Side-chain edits in a minibinder against a DUF2787 domain-containing protein

The starting design was an 81-residue helical minibinder that sat with its first helix across a hydrophobic face of the target, a DUF2787 domain-containing protein from Gammaproteobacteria. All structures and outcomes here were computed, not measured.

Target sequence: MSLRLCRRSFNFRDPKYTADDGGYHPVEIRLEKDGEYWRFCYITDFCYVGSGYCAELAKDLDFDFDAGVFQNLFGTYPIEQGIEMYQIWEQNFVYYVMIAKVFDISFSVEE

Starting binder: VPEMLVLVLYEFLEVGIDIRLIIAQLRLYVERNPNASPEFRDLLAAAEAGELSDEEVRRRLRRLLIRHLRRRHGLPEEEEQ

Here is the predicted structure of the unmutated complex.
């Protein structure tokens, strides 16, 4: 019995996104199999912090459904406190993926 | 997270996930979203009844997902050419 292939990840990357020029933030979505269905583990938006050659990608927004928390650059909060922002973020992101087609998308099978 | 369920269905179509998993995920969407367009429920029923080929299920589902989002964003034009 193998339980090691029960997670999937989608990574969304705008190839034009750089610290200097901006662009659409990278996003990662992790799903886990729950019986016959797939549930969300987390959804994470990243952005560059710092400037020039010192810029590094860091988590900008993180909705961790397993832990029930929401994180941003200011701290960690119960996920219900971020629900309204999440709904706005979600509508924009889904539009960028499916309609505007701004991302290169990769898919991973994980344990 | 009804819009993320729309996104997941769309990405499953794009990566070629097995049709049985797509139908199961569509069923979840319909069950979790009682306000979903009746077109999604009609497609699910036809697919579960074996009335459509796998390719036709994929084609119709993709069209419905795009139409759903265009309606949500107030876009006046049809997605189809």
């Amino acid at each position: 019995m193998s339980l090691r292939l029960c997670r999937r990840s989608f990574n969304f990357r705008d190839p034009k996104y750089t610290a200097d020029d901006g662009g659409y933030h990278p996003v990662e979505i992790r799903l886990e199999k729950d019986g016959e269905y797939w549930r969300f583990c987390y959804i994470t938006d990243f952005c560059y912090v710092g400037s020039g050659y010192c810029a590094e990608l860091a988590k900008d927004l993180d909705f961790d459904f397993d832990a029930g928390v929401f994180q941003n650059l200011f701290g960690t909060y119960p996920i219900e406190q971020g629900i309204e922002m999440y709904q706005i973020w979600e509508q924009n992101f889904v539009y960028y993926v499916m309609i505007a087609k701004v991302f290169d998308i990769s898919f991973s099978v994980e344990e | 997270v009804p819009e993320m369920l729309v996104l997941v269905l769309y990405e499953f179509l794009e990566v070629g996930i097995d049709i049985r998993l797509i139908i199961a995920q569509l069923r979840l969407y319909v069950e979790r979203n009682p306000n979903a367009s009746p077109e999604f429920r009609d497609l699910l029923a036809a697919a579960e009844a074996g009335e459509l080929s796998d390719e036709e299920v994929r084609r119709r589902l993709r069209r419905l997902l795009i139409r759903h989002l265009r309606r949500r964003h107030g876009l006046p034009e049809e997605e189809e050419q």

On binder helix 1, M4, L7, V8 and F12 lay against a surface formed by the target's strands (F10, I29, L31, W38, F40, I43) and helix (F93, V94, V97, M98). Binder helix 2 reached target Y37, while helix 4 covered target V94, Y95, M98 and I99. Each mutant was built on the best binder so far, the incumbent, and compared with it.

The first mutant was M4K. Binder M4 had nestled among target I29, F40, I43, E90 and F93, with a backbone hydrogen bond to E90. Once the edit was made, the predicted interaction was severely undermined. The binder no longer had a reliable placement, probably because burying a charged lysine in that oily pocket was too costly.

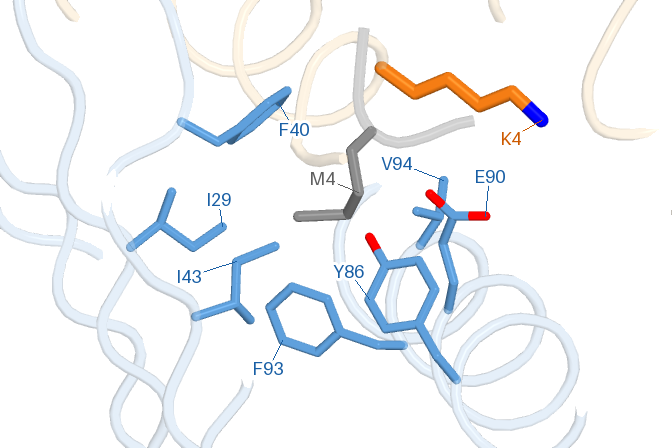
Binder M4K overlaid on the earlier pose near target I29, F40, I43 and F93, with the old side chain gray, the new one orange and target residues blue. Here and below, any dashes link polar atoms that lie close in one sampled model; some don't hold up in repeat predictions, and the text doesn't count them.

L69V shortened a helix 4 residue that rested on target V94, M98 and I99. Placed in the incumbent, it shifted predicted binding favorably and was kept. Valine touched the same residues, and binder H73 gained a hydrogen bond to the backbone of target Q91. The smaller hydrophobe may have let the helix settle closer.

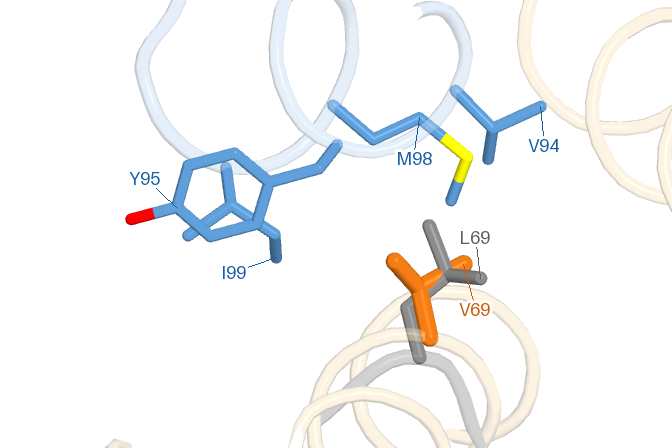
Binder L69V beside target V94, Y95, M98 and I99.

E3H and F12I came together. Binder E3 had leaned on target E90, and binder F12 on target F10, L31 and W38. Versus the incumbent, this mutant was predicted to bind far worse. It gave no trustworthy pose, so the contacts could not explain the loss or assign it to either edit.

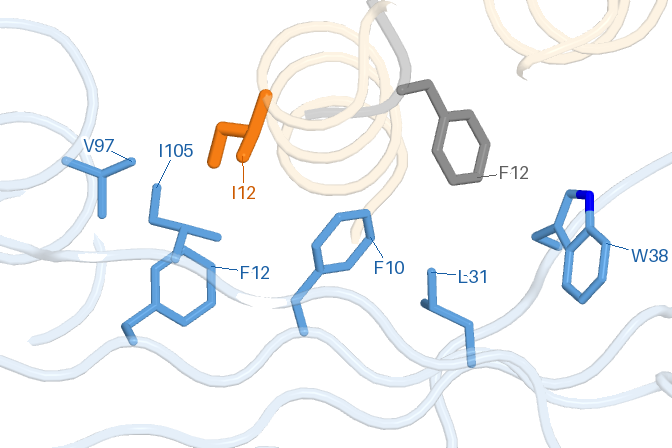
Binder F12I overlaid on the earlier pose near target F10, L31 and W38.

The next mutant paired L5F, at a contact with target F40, with V69D, at the contact with target V94, M98 and I99. Modeling suggested that the pair greatly loosened binding, leaving the binder's position uncertain. A carboxylate against that nonpolar patch was a plausible cause, though the bulkier ring at position 5 could also have contributed.

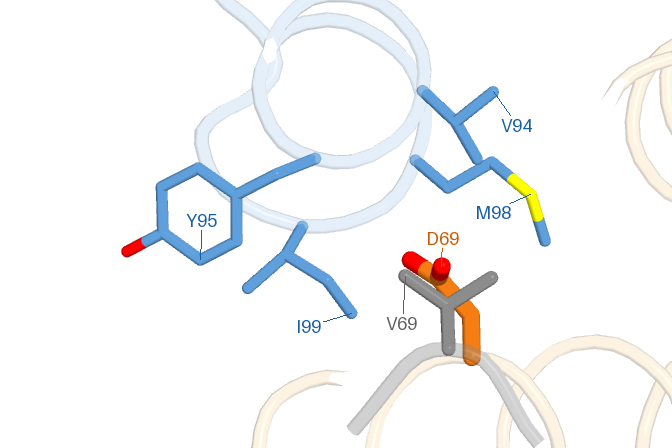
Binder V69D beside target V94, Y95, M98 and I99.

V6M lengthened a helix 1 side chain that lay against target M98. With this edit made, the predicted interaction was about the same as in the incumbent, which stayed. The methionine only grazed target V94, suggesting that its extra length found little to fill.

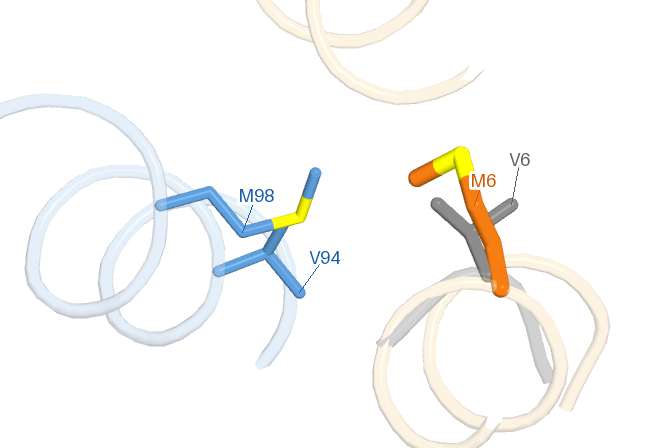
Binder V6M near target V94 and M98.

M4F was combined with A24R. Binder M4 had occupied the pocket around target I29, F40, I43 and F93, while A24 on helix 2 had touched target E36 and Y37. In the incumbent, these edits shifted predicted binding unfavorably. The phenylalanine kept only target F40, and the arginine came near the likewise positive target K33. Poor pocket fit, charge repulsion or both may have been responsible.

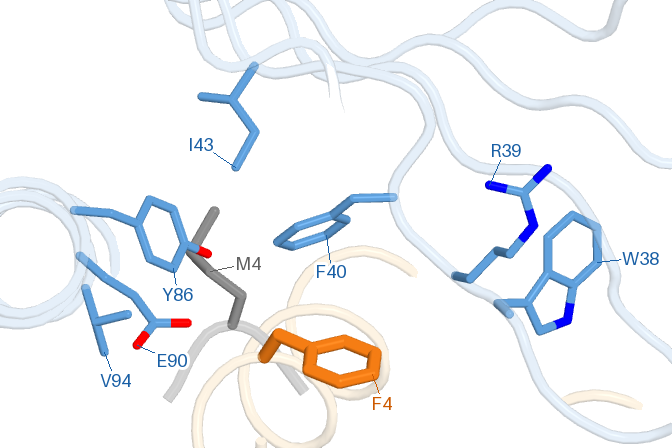
Binder M4F near target F40, I43, Y86 and E90.

L28M and L65M replaced two leucines, one on helix 2 against target Y37 and one on helix 4 just brushing target M98. Versus the incumbent, the mutant was expected to bind worse. Both methionines kept those contacts, but binder A24 lost target Y37 and binder H73 lost target Q91. The flanking helices may have shifted, though neither edit was tested alone.

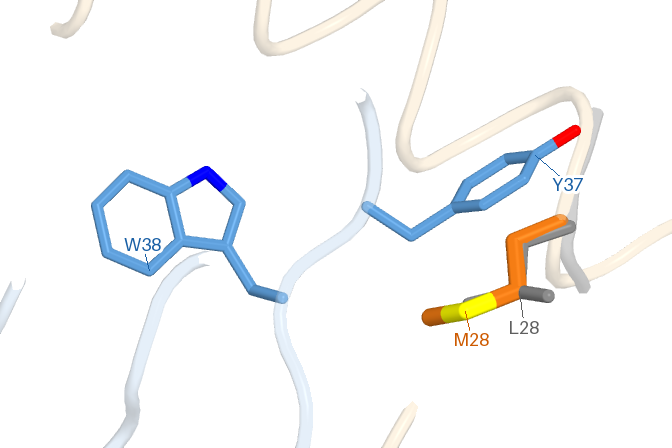
Binder L28M beside target Y37 and W38.

V1M and L5M changed the binder's N-terminal end, where V1 had touched target F40 and F65, and L5 had touched F40. The modeled complex suggested that they greatly tightened binding, and both were carried forward. Binder M1 now also reached target Y86, while M5 only skimmed F40. A long, flexible side chain spanning the aromatic cluster could explain the gain, but the credit belonged to the pair.

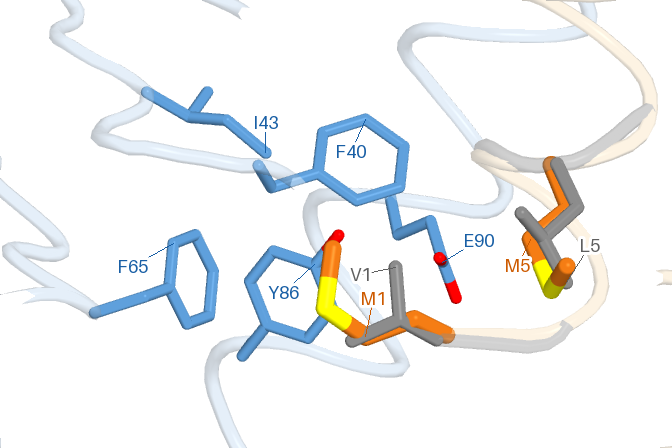
Binder V1M and L5M near target F40, F65 and Y86.

L7K came with L28M. Binder L7 had sat against target F93, V94, V97 and M98, and L28 against target Y37. Once both edits were made, the predicted interaction was badly undermined, and no dependable pose emerged. Lysine facing the hydrophobic side of the target helix seemed the likelier problem, although L28M had already appeared in a poorer mutant.

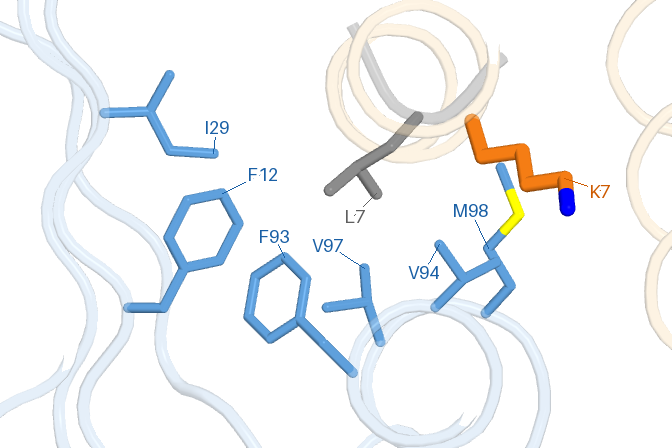
Binder L7K near target F93, V94, V97 and M98.

M4F was then paired with Q25M. Binder M4 had filled its pocket, now including target W89, and Q25 on helix 2 had lain against target W38 and hydrogen-bonded to its backbone. Placed in the incumbent, the pair shifted predicted binding sharply for the worse. The ring missed target W89 and F93, and M25 touched target W38 and F40 but could not make the hydrogen bond. Despite some new contacts elsewhere, binder I17 and L28 lost target F107 and Y37, respectively. Both M4F mutants thus lost F93, hinting that flexible methionine fitted the pocket better, though neither isolated the edit.

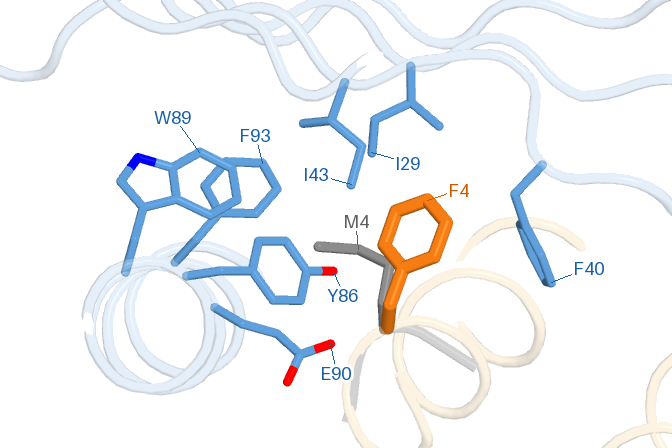
Binder M4F among target I29, F40, I43, W89 and F93.

L28R and R62T altered a leucine resting on target Y37 and a helix 4 arginine close to target K101. Versus the incumbent, this mutant was predicted to bind about equally well, and it was not kept. Binder R28 still lay on Y37, T62 had no consistent partner, and M4 lost target I29. Arginine's long stem apparently stood in for leucine, and any relief of repulsion from K101 was small or offset.

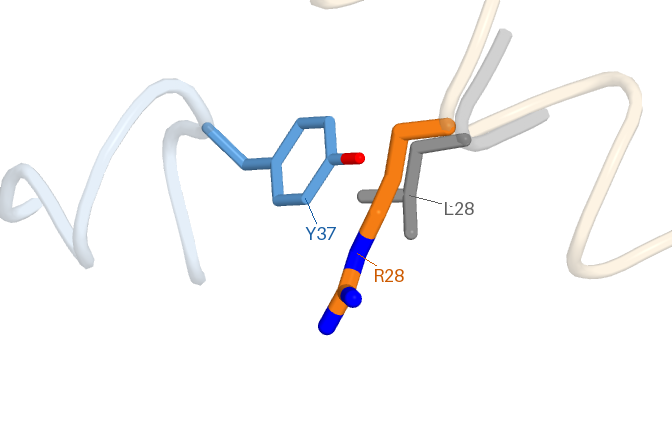
Binder L28R beside target Y37.

E3R reversed the charge of a helix 1 residue lying against target E90. The modeled complex suggested that it loosened binding. The arginine formed a salt bridge with E90 and touched target Q91, but binder M4 lost target I29, L7 lost target M98, and Y10 lost its hydrogen bond to target K101. The new ion pair may have come at the expense of how helix 1 was seated.

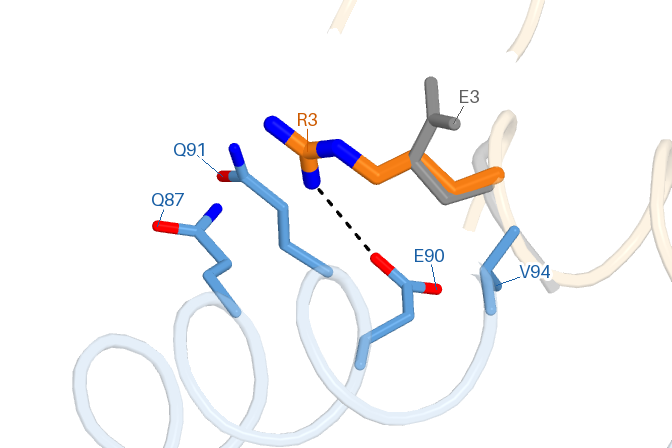
Binder E3R near target Q87, E90, Q91 and V94.

L75E changed a loop residue beyond helix 4 that touched target Y95. After the edit, the predicted interaction was essentially preserved, and the incumbent stayed. Glutamate kept the contact and added a hydrogen bond to Y95, which binder V69 now also touched. At this probably exposed edge, competition from water may have left the bond worth little.

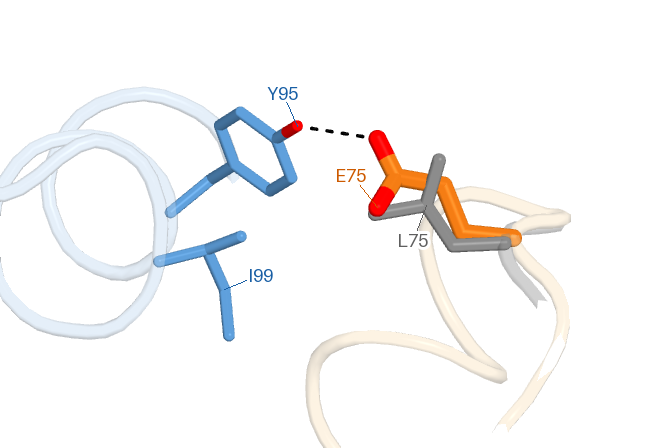
Binder L75E near target Y95 and I99.

E11A and L21E came together. Binder E11 on helix 1 had lain on target F10 and I105, while L21 on helix 2 had scarcely reached target E36 and W38. Placed in the incumbent, they shifted predicted binding favorably, and both were kept. Binder A11 still touched F10, and E21 made a salt bridge with target R8 and a hydrogen bond to W38. Binder L7 traded target M98 for target F12, and Y10 traded its bond to target K101 for contact with V97 and I105. Removing a charge from a nonpolar surface and adding one beside a partner could each have helped.

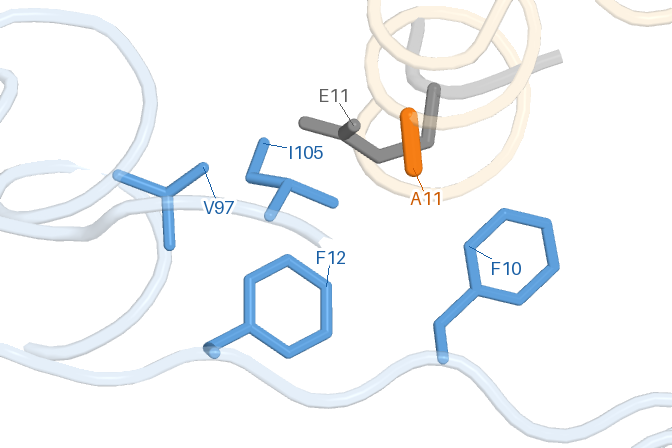
Binder E11A near target F10, F12, V97 and I105.

L7K was next combined with I17Q. Binder L7 had contacted target F12, F93, V94 and V97, and I17, in the loop after helix 1, had contacted target F107. Versus the incumbent, the mutant was predicted to bind far worse, and it could not be placed with confidence. Both edits made hydrophobic contacts polar, and the result matched the earlier L7K mutant, again suggesting that this site rejected charge.

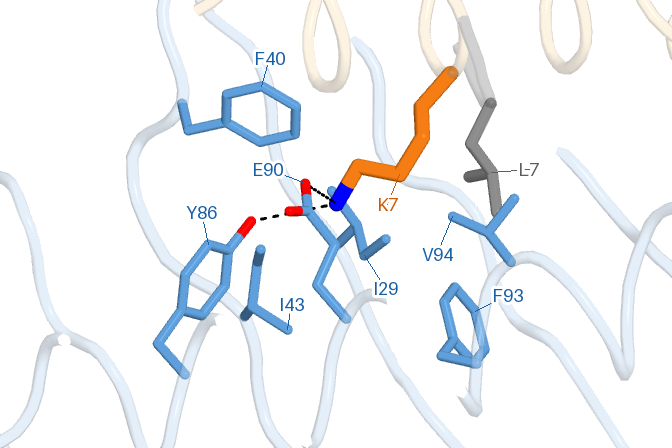
Binder L7K with target I29, F40, F93 and V94.

F12A removed the binder's helix 1 ring that had rested on target F10, L31 and W38. The modeled complex suggested that it tightened binding, and it was kept. Alanine made only glancing contact with F10, but binder M5 gained target F40, V8 gained target W38, and A11 gained target F12. Binder Y10 and V15 lost target I105 and F10, respectively. Less bulk may have let the helix lie closer. The earlier F12I mutant had also shrunk this residue, but with a branched side chain, alongside E3H and in a different background.

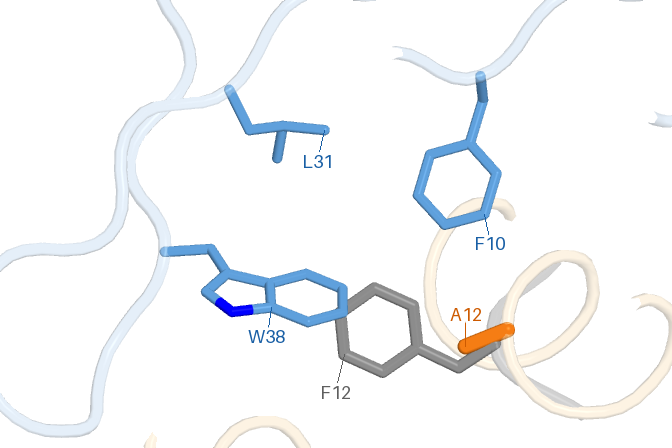
Binder F12A beside target F10, L31 and W38.

That mutant was the best overall. It carried V1M, L5M, E11A, F12A, L21E and L69V, and was predicted to bind far better than the start.

Final binder: MPEMMVLVLYAALEVGIDIREIIAQLRLYVERNPNASPEFRDLLAAAEAGELSDEEVRRRLRRLLIRHVRRRHGLPEEEEQ

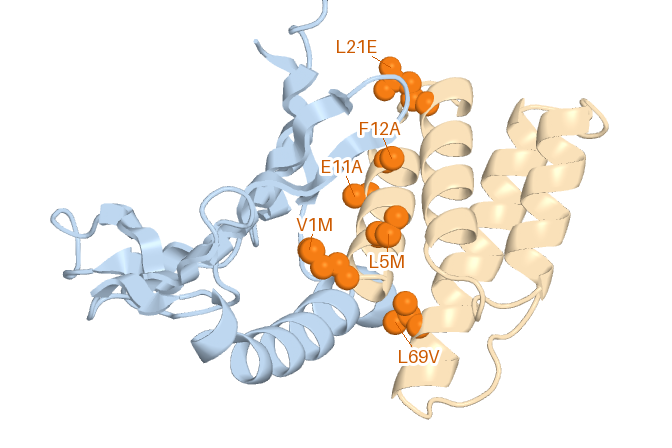
The final complex, with the target pale blue, the binder pale orange and side chains that differ from the start as orange spheres.

For this target, the predictions favored a hydrophobic helix 1 with side chains sized to fit. That meant methionine at binder position 4 against target F40, I43 and F93, leucine at 7 against the target helix, and valine at 8 over the strands. They also favored methionines at 1 and 5, tested together, near target F40 and F65, alanine at 12, and a compact valine at 69 against target V94, M98 and I99. Alanine at 11 was favored jointly with glutamate at 21, which finished paired with target R8 and K33, while binder Q25 hydrogen-bonded to the nearby target backbone.

Binder positions 6 and 75 tolerated the edits tried, as did 28 and 62 in the L28R and R62T pair. The predictions argued against lysine at 4 and arginine at 3 and, from combined edits only, against a ring at 4 or a charge at 7 or 69. Polar contacts looked most useful at the rim, where they left the hydrophobic core well seated.